The target is a cupin domain-containing protein from Bacillales, possibly just one domain of it.

Target sequence: MNNFAAVVTNSEIPVHKEDWGTLQWLISGRGGTSETMTIGRVTFNPGRGNPQHMHPNCTEVLHVVSGVIRHTLPGGEMVVMNPGDSIVIPQGVWHHAENMQDTEAVVMVVFDSAWRDTIGESVEMGQS

Starting nanobody, numbered sequentially like the target: QVQLQESGGGLVQAGGSLRLSCAASGSISSKYFMGWYRQAPGKEREFVAGIFSSDKAVYADSVKGRFTISRDNAKNTVYLQMNSLKPEDTAVYYCAVFLLKPARGGSVYWIVDKYWGQGTQVTVSS

Backbone model:
Amino acid sequence: MNNFAAVVTNSEIPVHKEDWGTLQWLISGRGGTSETMTIGRVTFNPGRGNPQHMHPNCTEVLHVVSGVIRHTLPGGEMVVMNPGDSIVIPQGVWHHAENMQDTEAVVMVVFDSAWRDTIGESVEMGQS
Amino acid sequence: QVQLQESGGGLVQAGGSLRLSCAASGSISSKYFMGWYRQAPGKEREFVAGIFSSDKAVYADSVKGRFTISRDNAKNTVYLQMNSLKPEDTAVYYCAVFLLKPARGGSVYWIVDKYWGQGTQVTVSS
């Protein structure tokens, strides 16, 4: 109710580092800046991708800002996405993205929930 | 190892109701997500509803207000009450159980194992 902020300054946004890239949650319930949505900025290191995962409680939109990625389609195929391209990932759909180039890729993600649940497929469990 | 047994599918007129159940047996961890996906002919499997072992229920937008998921914690059984059924709900409904390990610090979980039922047909005639 009183969580609206007029401007969220980028310097105030923590960077969460992963071995494949970074995540920043620009607008979120945890950040106190929305009760209804999450907006994130995700980077992919050259040649890296995030783990397969799904969001049981919300829909995701992914929009490519810079670089070129491959992203999961229904049926397990991957599609190339260029800057300016967007995809809708329905609730509960397993997906991931891969940066197939030797430069950083940057995407924005939007969720129709302020609090996104994430269930990740454990790649470590399938690798012996 | 977990085995799943679905029941409750069938043929129903539009506007009618069905109740699906999914009984899980075997070694089930304290953290899990259990629910249903569905697949209509020529379409990809899509999420319908699920419930965490904490009793947090989540629903796809297309079924909110019409379907209710519930859990019988004594029997490791999950129910999907499907009301106000539409022809678009026609599909094979698959029970799923994801055994989970929480990631540090939040609502992120990693799947330890996942199990699928054999599927039960739901047909809604107009």

All structures are computed, and every gain, loss or tie in binding is likewise a prediction, with nothing measured.

The first variant is F33L/K114Y. In the starting nanobody, F33 of CDR1 rests against the target's M54, P56 and I119, while K114 of CDR3 forms a salt bridge with the target's E121. The modelled interface deteriorates sharply, and the starting design remains the incumbent. No reliable binding arrangement emerges, so there are no new contacts to inspect. Leucine may cover the hydrophobic patch less well than a flat ring, and tyrosine gives up the charge pair, but either replacement could be responsible.

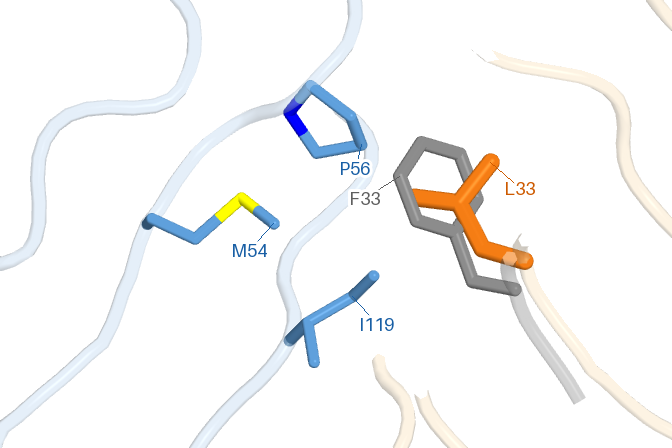
F33L beside target M54, P56 and I119, with the old side chain gray, the new one orange and target residues blue. Only one of the repeated predictions is pictured each time, with dashes for its possible hydrogen bonds; the text goes by what most predictions agree on, which may be fewer bonds.

F52T/V108Y replaces a CDR2 phenylalanine lying against the target's P56 and I119, along with a CDR3 valine that only grazes the target's T118. This brings a large deterioration in the modelled interface, and both replacements are dropped. The nanobody cannot be placed with confidence. Threonine probably leaves much of the nonpolar surface uncovered, although the bulky tyrosine might also crowd the CDR3 loop.

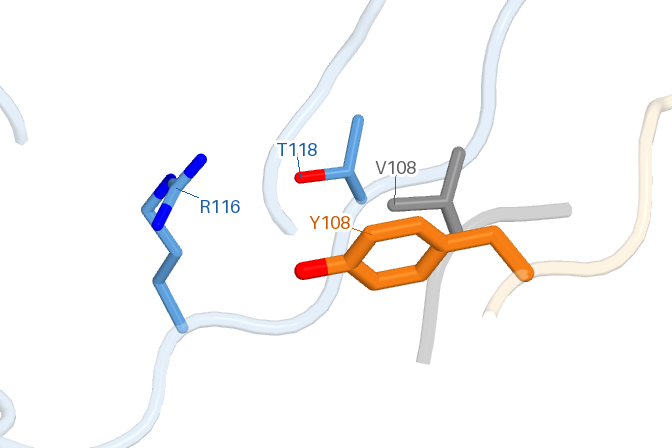
V108Y overlaid on the earlier design's pose, with target R116 and T118.

F33E/K114N returns to the ring on the target's M54, P56 and I119 and the lysine paired with its E121. Again the modelled interface deteriorates badly, leaving the incumbent in place. There is no dependable model of the complex. Burying a carboxylate among nonpolar side chains is usually costly, which makes E33 a plausible culprit, but the salt bridge is removed at the same time.

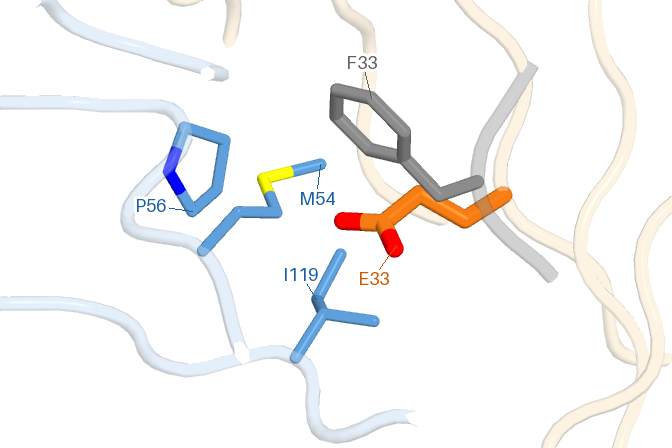
F33E overlaid on the earlier design's pose, with target M54, P56 and I119.

In I111F/K114Q, both replacements fall in CDR3. I111 contacts the target's W94 and I119 and makes a main-chain hydrogen bond with its G120, and K114 supplies the salt bridge to E121. The modelled interface holds about level, so the variant is not adopted. F111 keeps the isoleucine's contacts and also lies against G120 and E121, whereas Q114 has no persistent partner. The salt bridge thus looks dispensable, unless the larger ring compensates for it. That shifts suspicion toward position 33 in the earlier variants that also replaced K114.

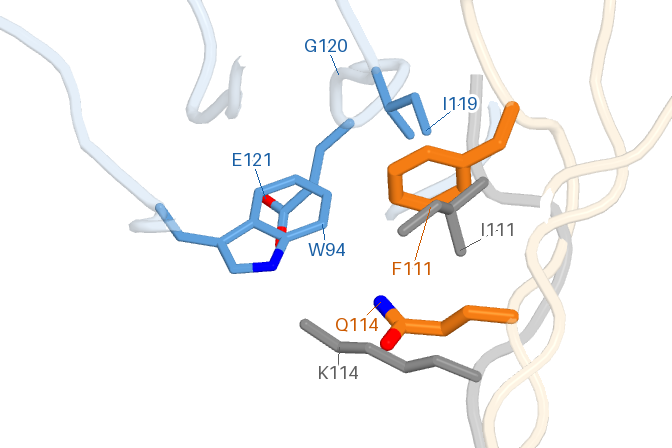
I111F/K114Q with target W94, I119, G120 and E121.

V58N/V108T puts polar side chains in place of two valines. V58 in CDR2 touches the target's P56 and N57, and V108 in CDR3 sits at the fringe of its T118. The modelled interface improves, and this variant becomes the incumbent. N58 keeps the same neighbours, while T108 now settles against T118. Threonine retains valine's branched shape and adds a hydroxyl, which may suit a partly polar surface. No new hydrogen bond accounts for the gain, and the credit cannot be divided between the replacements.

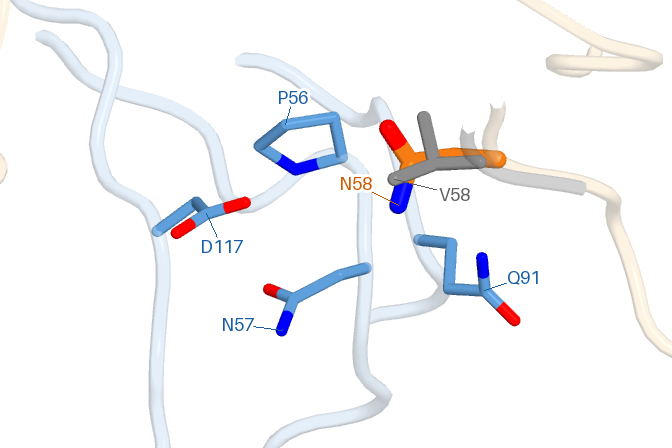
V58N with target P56, N57, Q91 and D117.

Next is F33L/N58L, altering the ring on the target's M54, P56 and I119 and the new asparagine beside its P56 and N57. Compared with the incumbent, the modelled interface deteriorates severely, and neither replacement is kept. The prediction finds no convincing way to seat the nanobody. F33L has now given this result with different partners, suggesting that hydrophobicity alone is insufficient there and that the ring's size or shape matters. Leucine at 58 cannot be judged separately.

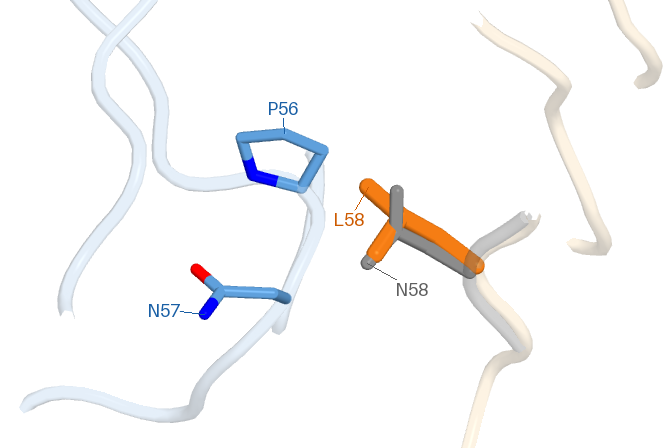
N58L overlaid on the earlier design's pose, with target P56 and N57.

N58D acts alone on that same asparagine next to the target's P56 and N57. Little changes in the modelled interface, and N58 stays. Aspartate preserves the contacts but brings a negative charge near the target's D117. Its near-identical shape probably explains the tolerance, and any repulsion seems too mild to affect the outcome.

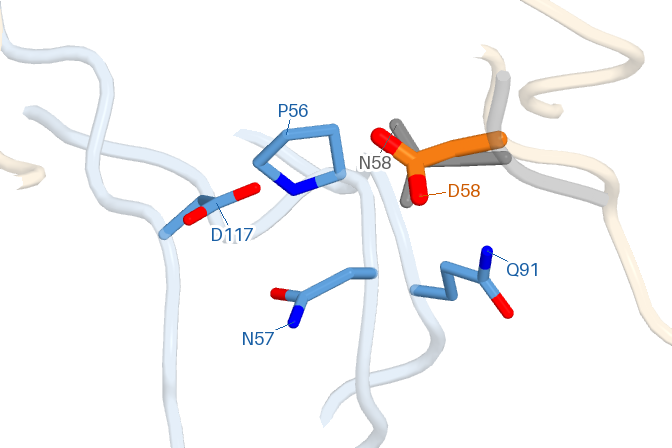
N58D with target P56, N57, Q91 and D117.

F98Q/T108S changes two CDR3 residues: F98, which nestles against the target's M54 and W94, and T108, which leans on its T118. The result is a steep deterioration of the modelled interface, so the incumbent stands. No trustworthy complex is obtained. Methionine and tryptophan are good partners for an aromatic ring, and a flexible, polar glutamine is likely a poor substitute. Losing the threonine's methyl group is a smaller change, though it could contribute.

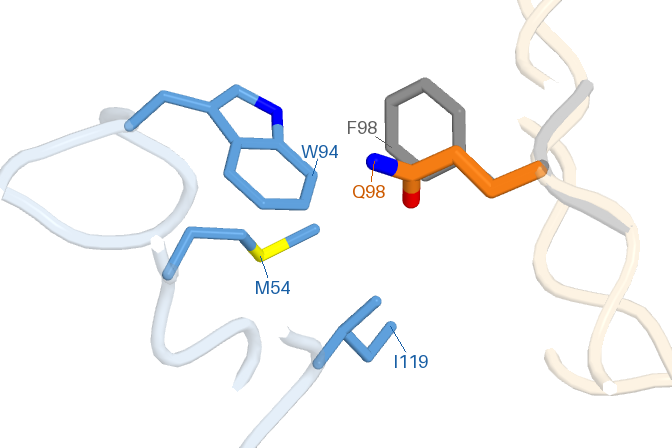
F98Q overlaid on the earlier design's pose, with target M54, W94 and I119.

S107D/V112T concerns lightly engaged CDR3 positions. In the incumbent, S107 just brushes the target's R116, D117 and T118, and V112 skims its M125. Here the modelled interface improves, and both replacements are carried forward. D107 makes a main-chain hydrogen bond with T118, as the serine did in the starting model. T112 remains marginal, and the nanobody's L100 loses contact with the target's I119. Since any residue has a main chain, aspartate may help indirectly by positioning the loop, but its effect is not isolated from that of T112.

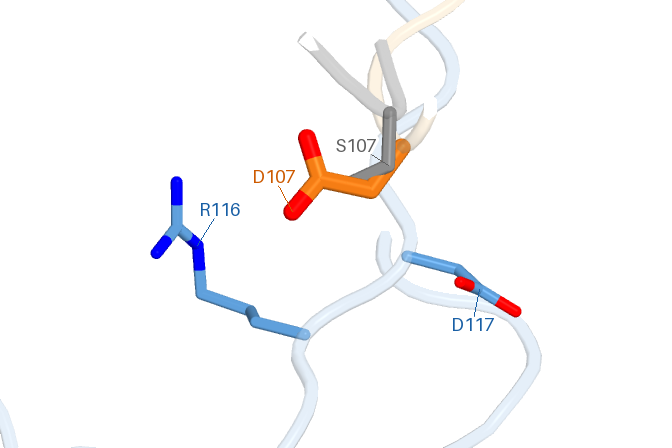
S107D with target R116 and D117.

F33V/F52R replaces both rings that share the target's P56 and I119, with F33 also reaching M54. The modelled interface deteriorates drastically and the variant is discarded. Its placement on the target is too uncertain to read contacts from. Valine is much smaller than phenylalanine, and arginine brings charge to a nonpolar patch, so either could undo the fit.

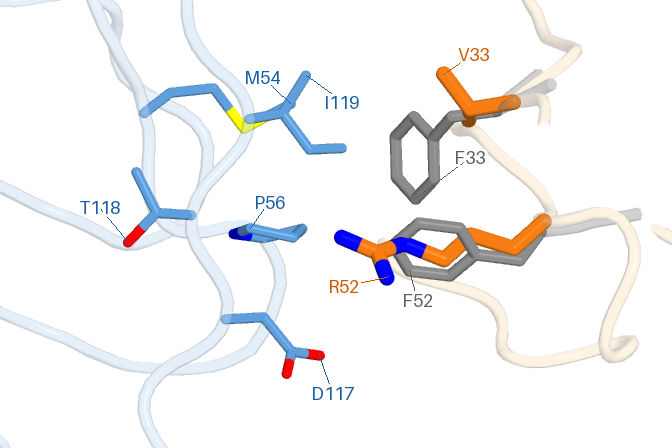
F33V/F52R with target M54, P56, D117, T118 and I119.

F98K/Y109E introduces charges into CDR3. F98 is the ring against the target's M54 and W94, and Y109 hydrogen-bonds through its main chain to the target's T118 and G120. A major deterioration of the modelled interface follows, and the incumbent is unchanged. No credible bound structure is found. As with glutamine, lysine at 98 probably matches the hydrophobic surface poorly. Glutamate at 109 could in principle keep the main-chain bonds, but might disturb the loop that presents them.

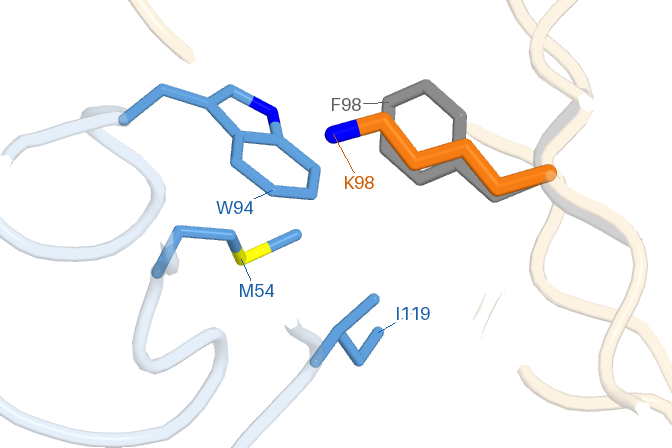
F98K overlaid on the earlier design's pose, with target M54, W94 and I119.

K101R exchanges a CDR3 lysine that has no lasting contact with the target. The modelled interface is essentially unchanged, and the lysine is retained. Arginine does reach the target's M125, near the end of the chain, but such a peripheral contact apparently adds little.

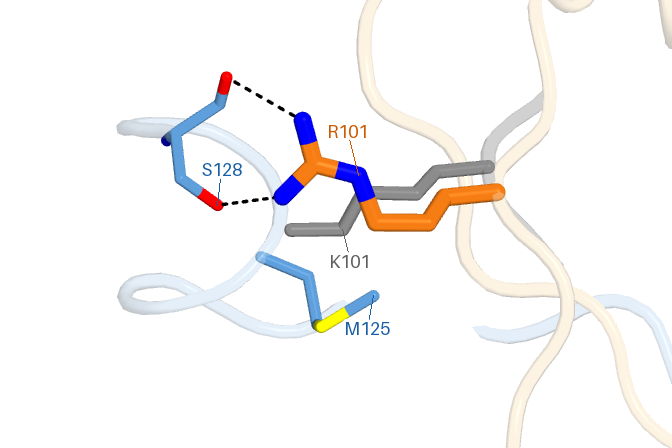
K101R with target M125 and S128.

I111V trims one carbon from the CDR3 residue that touches the target's W94 and I119 and bonds to the main chain of G120. With this replacement the modelled interface improves, giving a new incumbent. V111 keeps W94 and the hydrogen bond, and now meets E121 instead of I119. Elsewhere in the nanobody, L100 regains the target's I119 and K114 comes against W94, while framework E44 loses some contact with the target's G75. The gain belongs to valine, perhaps because it lets its neighbours settle closer. Simple crowding is an incomplete explanation, since phenylalanine was tolerated here alongside K114Q.

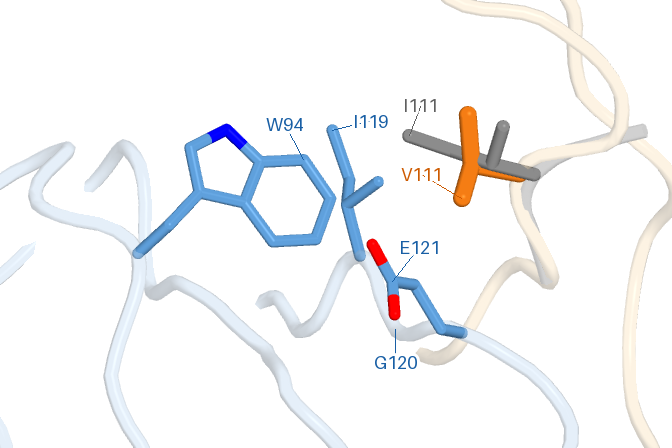
I111V with target W94, I119, G120 and E121.

K56N/D107Y removes charges from CDR2 and CDR3. In the incumbent, K56 pairs with the target's D117, and D107 forms a salt bridge with its R30 as well as the main-chain bond to T118. On balance the modelled interface neither improves nor deteriorates, and the variant is set aside. N56 hardly reaches D117, while Y107 lies against T118 and G120. The nanobody's T108 trades its packing against T118 for hydrogen bonds to that residue's main chain, and W110 picks up the target's S122. These new contacts plausibly offset the lost salt bridges.

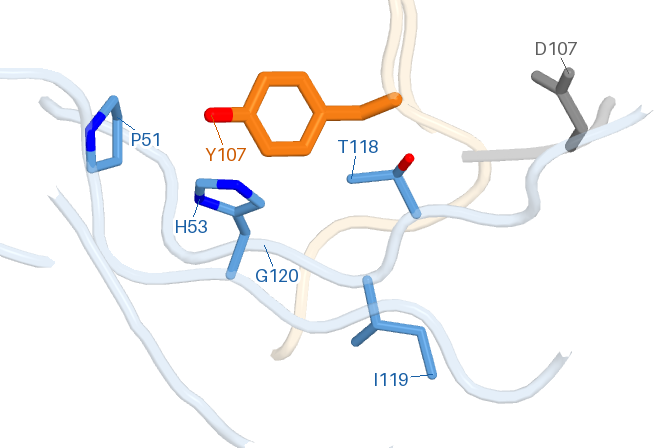
D107Y with target P51, H53, T118, I119 and G120, and the old binder overlaid on the new pose.

G105H adds a side chain to a CDR3 glycine whose main chain hydrogen-bonds to the target's R30. The modelled interface comes out much the same, so glycine stays. H105 makes no consistent target contact, suggesting that the lost bond contributes little.

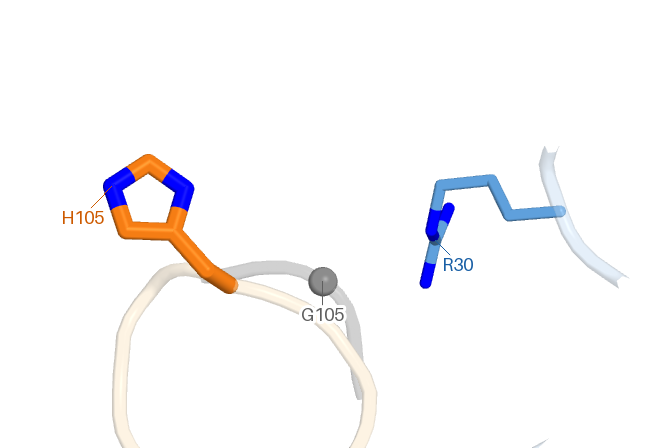
G105H with target R30.

The best design overall carries V58N/S107D/V108T/I111V/V112T, and its modelled interface is confidently predicted and greatly improved over the start.

Final nanobody: QVQLQESGGGLVQAGGSLRLSCAASGSISSKYFMGWYRQAPGKEREFVAGIFSSDKANYADSVKGRFTISRDNAKNTVYLQMNSLKPEDTAVYYCAVFLLKPARGGDTYWVTDKYWGQGTQVTVSS

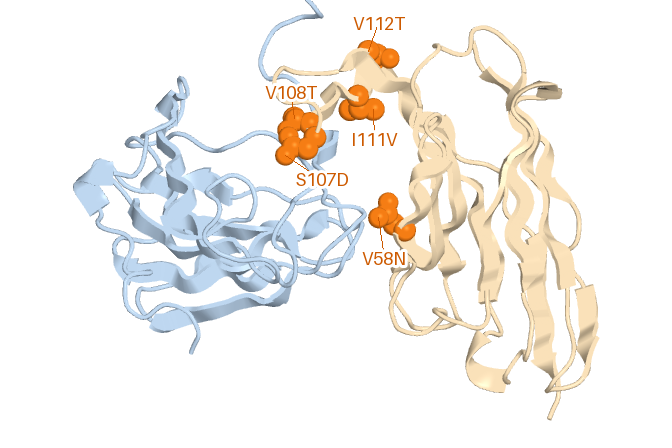
The whole final complex, with the target pale blue, the binder pale orange and side chains that differ from the start as orange spheres.

The predictions favor a binder that covers the target's M54, P56, W94 and I119 with aromatic rings, here F33, F52 and F98. Every variant that puts a smaller, polar or charged residue at one of these positions deteriorates greatly, although each carries a second replacement. They also favor a CDR3 that pairs its main chain with the target's T118 and G120 through positions 107, 109 and 111. The nanobody's Y37, E44, F47 and Y59 provide further contact around the target's P74, G75, Q91 and G92, but were never varied.

Around that core, the predictions prefer modest side chains: valine at binder position 111, asparagine or aspartate at 58, and threonine at 108 and 112 with aspartate at 107, these last three having been introduced only in paired replacements. The salt bridges from K56, D107 and K114 appear exchangeable when other contacts form, and positions 101 and 105 offer no gain with the residues tried. The main thing to avoid, by these predictions, is shrinking the aromatic core or putting charge into it.